A nanobody against the transcription elongation factor GreAB

The binder covers a surface of the betaproteobacterial transcription elongation factor GreAB that is made of short helical stretches, loops and parts of strands. Exposed backbone lies there among leucines, prolines and a few charged side chains. The structures and effects described here all come from computational prediction, and none is measured.

Target sequence: MNTTLSNTERMLTEIDYFRLSKLDKLSYPIELEDGLDAAEVVDSAEIPDDVVTMNSLFVIADDTTGHRTQLRLCYPGNAAPAQGNISVLSPAGASMLGLRCGAIASWRSLQGEVRFARIVELLFQPEAAGDYSL

Starting nanobody: QVQLQESGGGLVQPGGSLRLSCAASGTDYWLFGMGWYRQAPGKERELVASIQTGDRTKYAESVEGRFTISRDNVKNTLYLQMNSLKPEDTAMYYCRDLAVNSWGQGTQVTVSS

The two are predicted to dock like this:
């Protein structure tokens, strides 16, 4: 049984939290509602460099297939799933927001099955590059 | 990219009912949440009903108790059952994948005596 360790730390920057709060809450998947309720909100300059933030580029390992996939987490206007740009309003994207490398994201598929992916590596985090305006 | 086609609009009297349909097609790994929006003349588009995975539904207060969103995952079709229609429900109605920014042509609903 995975314990509270995989669910005890979600962190969001104040900027990401604010921008997400401007989205219509009727559009939130349950994964985003749960993630926002559980998250610690910090200044953008204080977020650890291994946390998935908005516009981060990162690698997951699909727990079902073992395949690695590069993803960018984005707002809906920039979503292009075929190119790996997943919306924070998708269940998968919402489940990954605020997780650190090593954590396991979980979300429900359209058919109701629970899916899992491990955050393997952050390739780019805007905050770590000093960009607080993305 | 999801392609969406709305239908089922029309002219109806106050208190009447309509059922809107939205056929969804295209390759879409992330299509889990769908919604119905409406736009009345001179107003902004508003989300009135949404359905997420597990058929979890939400409604705007203005349509609460009167509208029911549902979907058929076999047919990839989203529905909006609209009962007890009022003149203020008059609008162009659009379905949308909530995770991406794409819109269909819409279907007009007009409620007048």

Residues are numbered sequentially along each chain, without an antibody numbering scheme. At the outset, the binder's CDR2 and framework residue Leu47 lie along the target segment from Asp24 to Glu33. CDR1 meets the target's Pro91, Ser109 and Leu110, while CDR3 reaches its Ser27, Ser87, Leu89 and Ser90.

The first mutant changes threonine 53 to valine in CDR2, where the threonine only grazes the target's Pro91, Arg108, Ser109 and Leu110. It underperforms the starting design in silico, and no reliable pose emerges. Valine has nearly the same shape but lacks the hydroxyl, and such light contacts do not explain the loss.

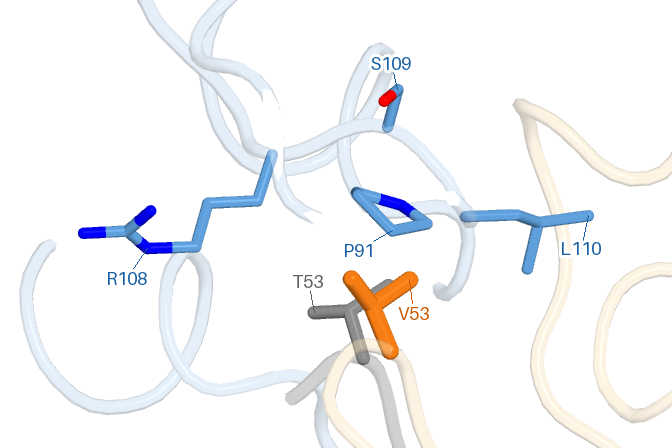
Threonine 53 to valine near the target's Pro91, Arg108, Ser109 and Leu110, with the old side chain in gray, the new one in orange and target residues in blue. Here and below, any dashes link polar atoms that lie close in one sampled model; a bond that most other predictions lack is treated as absent in the text.

The binder's Ser50, also in CDR2, hydrogen bonds to the backbone of the target's Leu26. Mutating serine 50 to valine is predicted to be harmful, and again the complex cannot be modelled with confidence. Valine cannot make that bond, which may matter in the starting interface.

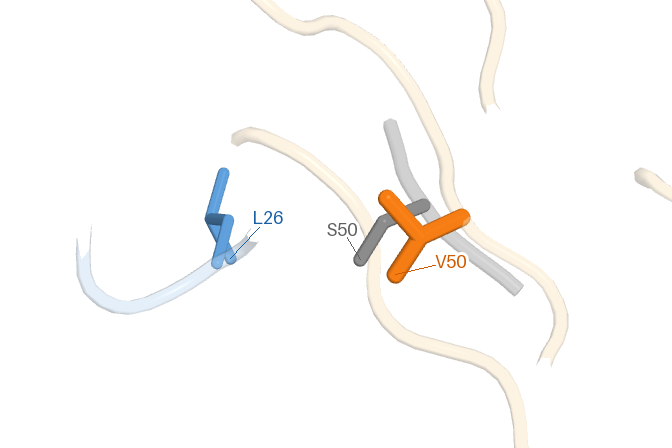
Serine 50 to valine beside the target's Leu26.

In CDR1, phenylalanine 32 to glutamate replaces a ring that rests against the target's Pro91, Ser109 and Leu110. The modelled interaction gets much stronger, and this becomes the best design so far. Of those contacts, Glu32 keeps only Pro91, and it forms no salt bridge. The contacts leave the gain unexplained, though a flexible, polar side chain may suit this spot better than a hydrophobic one.

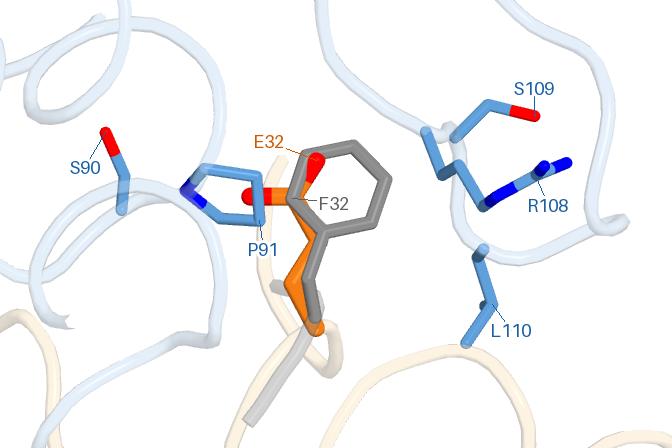
Phenylalanine 32 to glutamate with the target's Ser90, Pro91, Arg108, Ser109 and Leu110.

Alanine 99 to valine alters a CDR3 residue that hydrogen bonds through its backbone to the target's Ser87 and lies against Leu89 and Ser90. The mutation is predicted to be beneficial and joins Glu32 in the best design so far. Val99 keeps the same partners, probably filling the space beside them more fully. Elsewhere, the binder's Lys58 gains a hydrogen bond to the backbone of the target's Tyr28, and its Asn101 settles against the target's Pro76.

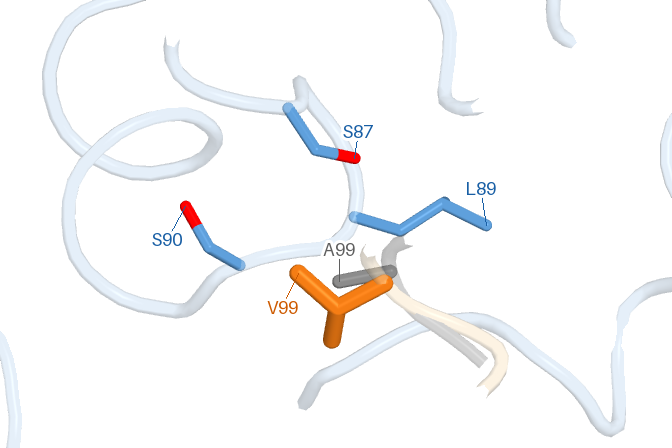
Alanine 99 to valine with the target's Ser87, Leu89 and Ser90.

Serine 50 to valine is now tested on this background, where the serine still bonds to the backbone of the target's Leu26. The change is predicted to be neutral and is not retained. Val50 packs against Leu26, the binder's Lys58 shifts a backbone bond from the target's Lys25 to Leu26, and the binder's Gln52 gains one to the target's Tyr28. These contacts seem to offset the lost hydroxyl.

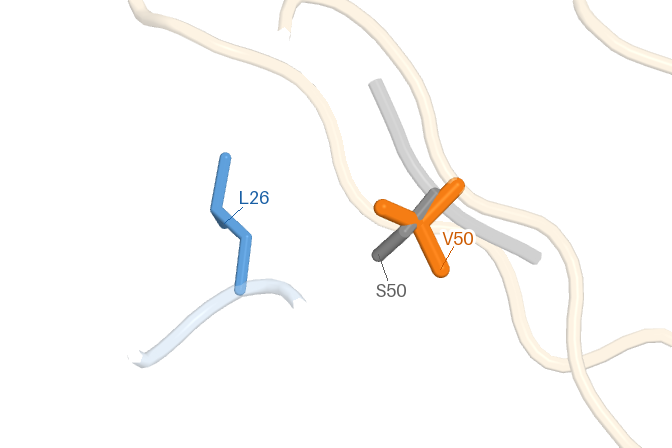
Serine 50 to valine next to the target's Leu26.

Another mutant combines tyrosine 29 to glutamate with threonine 53 to arginine. The binder's Tyr29 has no lasting contact at this stage, and its Thr53 leans on the target's Leu110. The pair is predicted to weaken binding greatly. Yet Arg53 forms a salt bridge with the target's Glu31, packs against Pro91, Arg108, Ser109 and Leu110, and bonds to the backbone of Arg108 and Ser109. The binder's Glu29 just brushes the target's Leu110. Added contacts evidently need not improve a design, and neither mutation can be blamed alone.

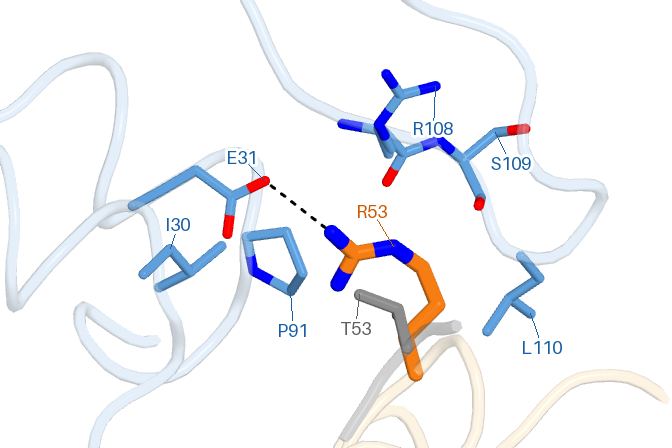
Threonine 53 to arginine with the target's Ile30, Glu31, Pro91, Arg108, Ser109 and Leu110.

Serine 50 to isoleucine exchanges the hydroxyl that bonds to the target's Leu26 backbone for a larger hydrocarbon group. This mutant underperforms the best design so far in silico. Ile50 packs on Leu26 as valine does, with similar new bonds nearby, but the binder's Leu47 loses the target's Asp24 and Ser27, and its Gln52 no longer bonds to Ser27. The extra carbon may push neighbouring residues off the surface.

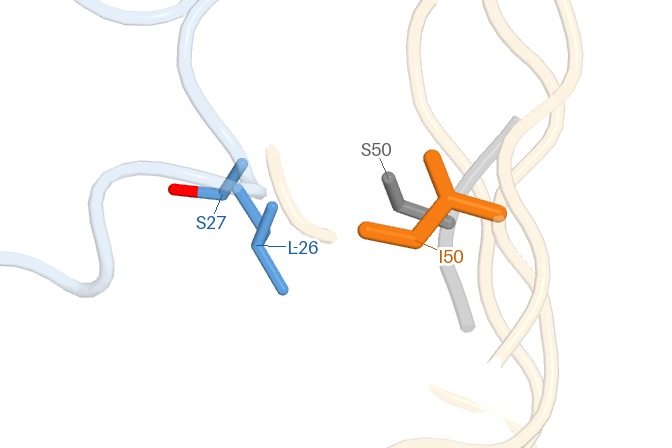
Serine 50 to isoleucine with the target's Leu26 and Ser27.

The binder's Leu98, in CDR3, sits against the target's Ser27. Changing leucine 98 to tyrosine is predicted to strengthen binding, so Tyr98 is carried forward with Glu32 and Val99. It still contacts Ser27, while the binder's Gln52 moves its backbone bond from the target's Ser27 to Tyr28. A broad ring with a polar tip may suit this site better than a purely hydrocarbon side chain.

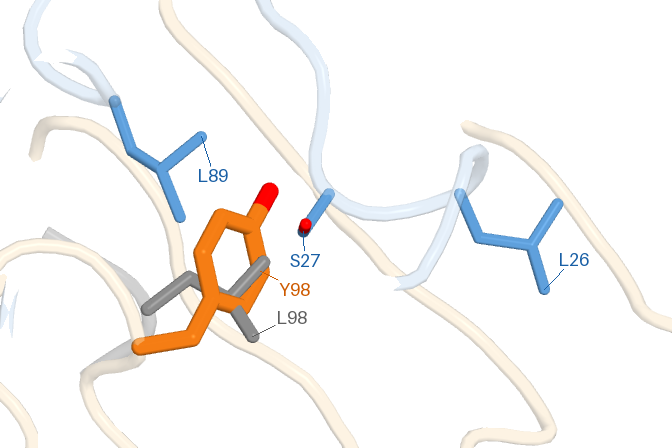
Leucine 98 to tyrosine with the target's Leu26, Ser27 and Leu89.

Arginine 56 to leucine affects a CDR2 residue that bonds to the backbone of the target's Tyr28, packs against Ile30 and forms a salt bridge with Glu33. The mutation is predicted to be strongly deleterious, and no dependable pose results. Leucine could offer Ile30 a hydrophobic surface, but it can replace neither polar interaction, which is the likely cost.

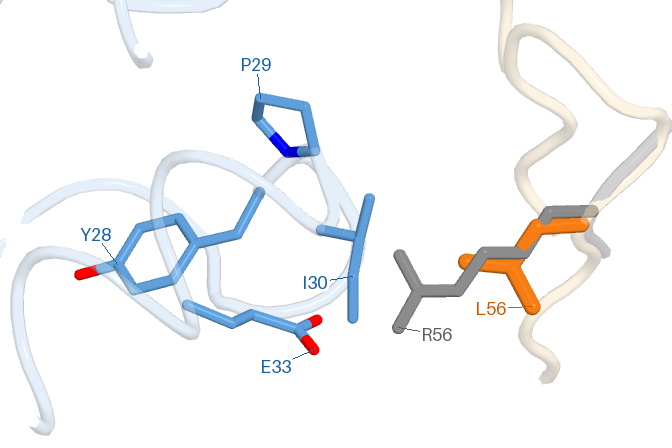
Arginine 56 to leucine, laid onto the earlier design's pose, with the target's Tyr28, Pro29, Ile30 and Glu33.

Arginine 56 to isoleucine is next paired with tyrosine 59 to arginine. The binder's Arg56 engages the target's Tyr28, Ile30 and Glu33, whereas its Tyr59 hardly reaches the target's Leu26. The modelled interaction gets much weaker, and the binder's placement is uncertain. Losing Arg56 could account for this, and a new positive charge nearby does not rescue it, although the two effects cannot be separated.

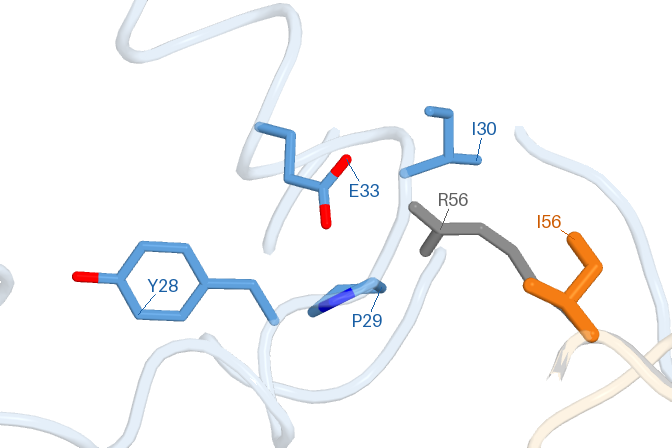
Arginine 56 to isoleucine, laid onto the earlier design's pose, with the target's Tyr28, Pro29, Ile30 and Glu33.

Glutamate 32 to isoleucine changes the CDR1 side chain that lies on the target's Pro91. In silico, the mutant underperforms by a wide margin. Ile32 touches both Pro91 and Leu110, much as phenylalanine does in the starting design. Both hydrophobic residues fare worse than glutamate, suggesting that polarity or negative charge matters more here than extra packing.

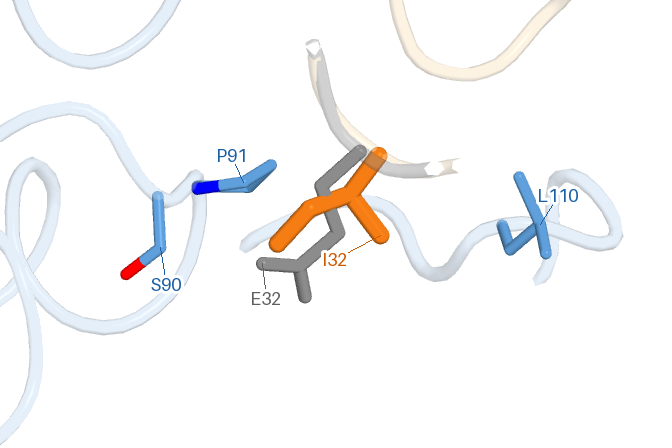
Glutamate 32 to isoleucine with the target's Ser90, Pro91 and Leu110.

With serine 50 to asparagine, the residue bonded to the target's Leu26 backbone stays polar but grows. This is predicted to be very harmful. Asn50 preserves the bond, yet the binder's Leu47 loses the target's Asp24 and Ser27, and its Lys58 loses the backbone of the target's Tyr28. As with isoleucine, the side chain appears too large for the site.

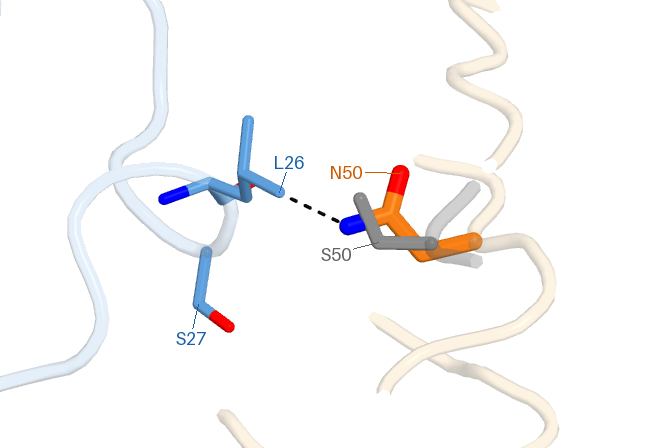
Serine 50 to asparagine with the target's Leu26 and Ser27.

Arginine 56 to tyrosine puts an aromatic ring in place of the side chain that spans the target's Tyr28, Ile30 and Glu33. Predicted binding weakens sharply, and the model finds no convincing pose. Tyrosine can both pack and donate a hydrogen bond, so the result points to arginine's charge and reach as the likely needs.

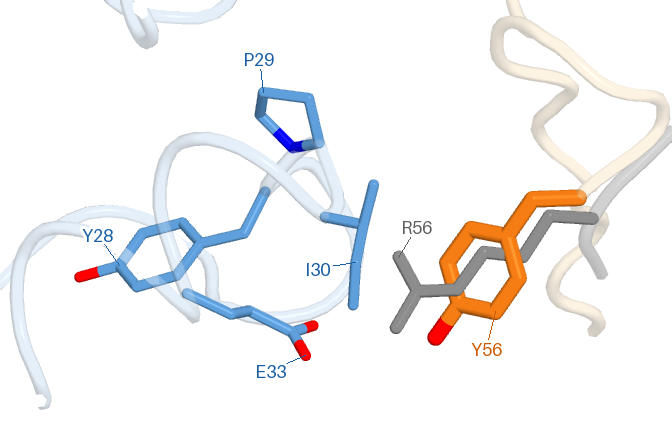
Arginine 56 to tyrosine with the target's Tyr28, Pro29, Ile30 and Glu33.

Two CDR3 mutations come together in tyrosine 98 to phenylalanine and valine 100 to aspartate. Tyr98 rests on the target's Ser27, and Val100 on the target's Ala79 and Pro81. The combination is predicted to be highly deleterious. Phe98 touches Ser27 and Leu89, but Asp100 only skims Pro81, and the binder's Val99 loses both its bond to the target's Ser87 and its packing on Leu89. A carboxylate is probably a poor match for alanine and proline, though this mutant does not isolate its effect.

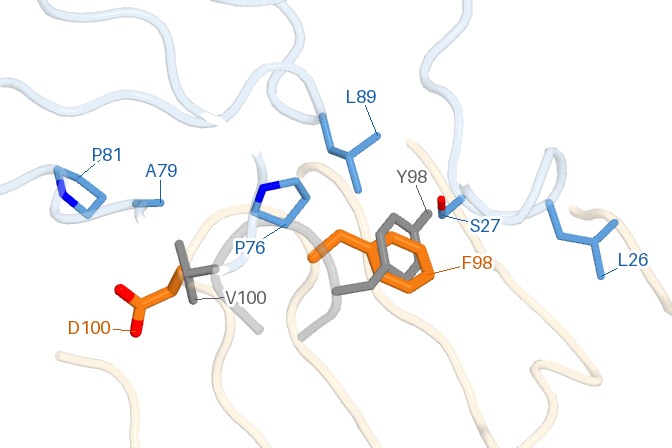
Tyrosine 98 to phenylalanine and valine 100 to aspartate with the target's Leu26, Ser27, Pro76, Ala79, Pro81 and Leu89.

On its own, tyrosine 98 to phenylalanine removes just the hydroxyl from the ring lying on the target's Ser27. The modelled interaction becomes far weaker. Phe98 still meets Ser27, and the binder's Gln52 regains its bond to that residue's backbone, but the binder's Val99 comes away from the target's Leu89. The hydroxyl may help position CDR3, although no hydrogen bond from it to the target is evident.

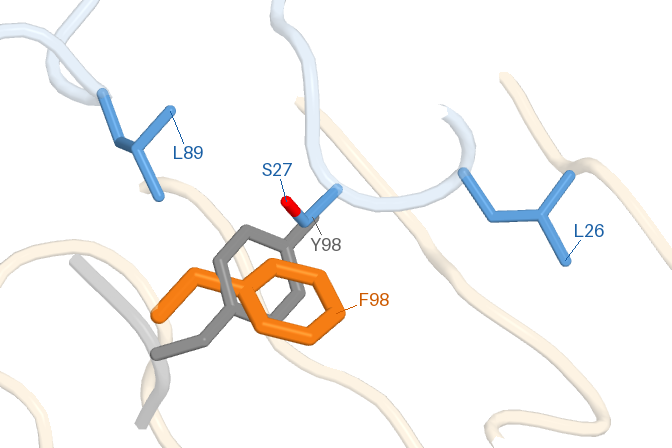
Tyrosine 98 to phenylalanine with the target's Leu26, Ser27 and Leu89.

Tyrosine 29 to tryptophan is then combined with tyrosine 98 to histidine. The binder's Tyr29 by now packs against the target's Pro81, and its Tyr98 against the target's Ser27. The mutant heavily underperforms in silico. Trp29 makes no stable contact, while His98 stays on Ser27. The binder's Val99 again loses the target's Leu89, its Leu47 loses Ser27, and its Gln52 shifts from the target's Tyr28 back to Ser27. The resemblance to the phenylalanine mutant suggests that histidine is also a poor substitute, but tryptophan may share the blame.

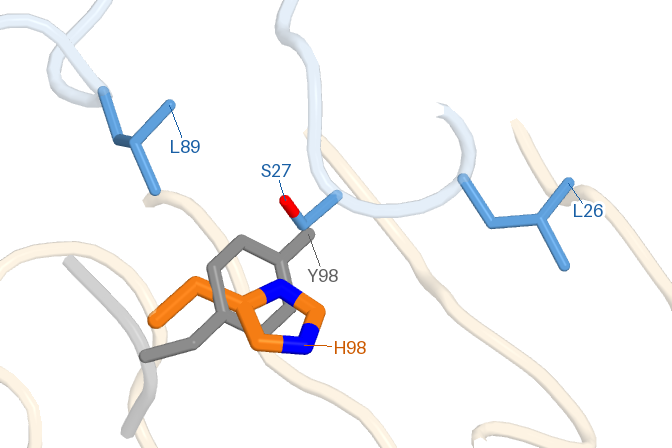
Tyrosine 98 to histidine with the target's Leu26, Ser27 and Leu89.

Serine 50 to valine and threonine 53 to valine are made together, with Ser50 bonded to the target's Leu26 backbone and Thr53 resting on the target's Leu110. The pair is predicted to be helpful, and both are kept. Val50 packs against Leu26 and Val53 against Arg108 and Leu110. The binder's Lys58 gains a bond to the Leu26 backbone, while its Leu47 loses the target's Ser27. Neither mutation helps singly in earlier backgrounds, so the gain may depend on their pairing or on the changes accumulated since.

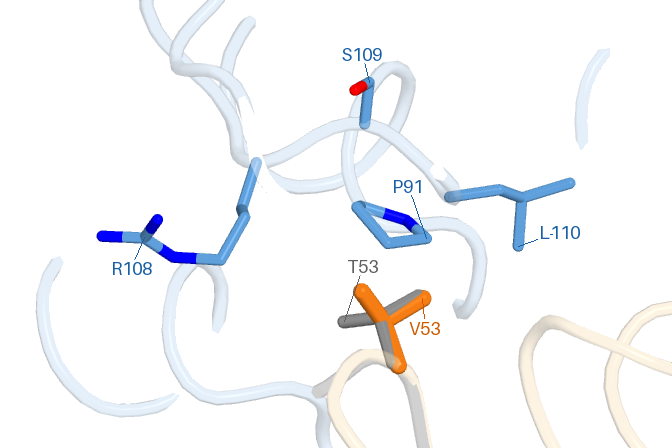
Threonine 53 to valine with the target's Pro91, Arg108, Ser109 and Leu110.

This mutant is the best design overall. Carrying Glu32, Val50, Val53, Tyr98 and Val99, it far outperforms the starting nanobody in silico, and its interface is predicted with confidence.

Final nanobody: QVQLQESGGGLVQPGGSLRLSCAASGTDYWLEGMGWYRQAPGKERELVAVIQVGDRTKYAESVEGRFTISRDNVKNTLYLQMNSLKPEDTAMYYCRDYVVNSWGQGTQVTVSS

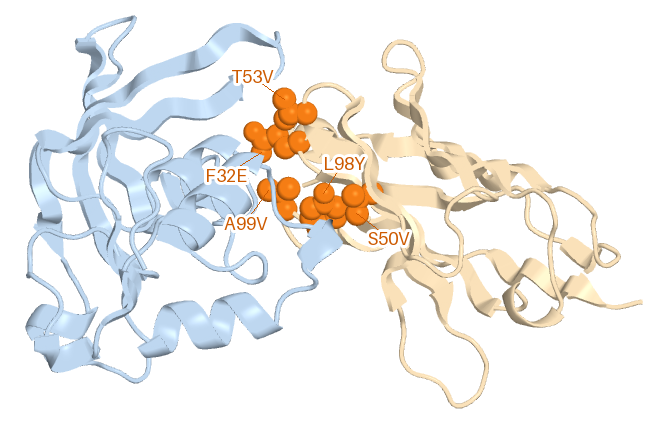
The whole final complex, with the target in pale blue, the binder in pale orange and the side chains that differ from the start as orange spheres.

The predictions favor a binder whose CDR2 meets the target's exposed backbone and acidic Glu33 with polar groups. The binder's Arg56 and Lys58 both pair with Glu33, and its Gln52 and Lys58 bond to the target backbone at Tyr28, with Lys58 also reaching that of Leu26. In CDR3, the preferred residues are tyrosine at 98 against the target's Ser27 and valine at 99 against Leu89 and Ser90, with the backbone bond to Ser87 intact. In CDR1, glutamate is favored at 32 beside the target's Pro91. Compact valines at 50 and 53 suit the target's Leu26 and Leu110, though their predicted benefit appears only as a pair in the improved background.

The same predictions argue against uncharged replacements for the binder's Arg56, hydrophobic residues at 32, side chains larger than valine at 50 and loss of the hydroxyl at 98. Arginine at 53 and aspartate at 100 are also suspect, although each is tested only alongside another mutation.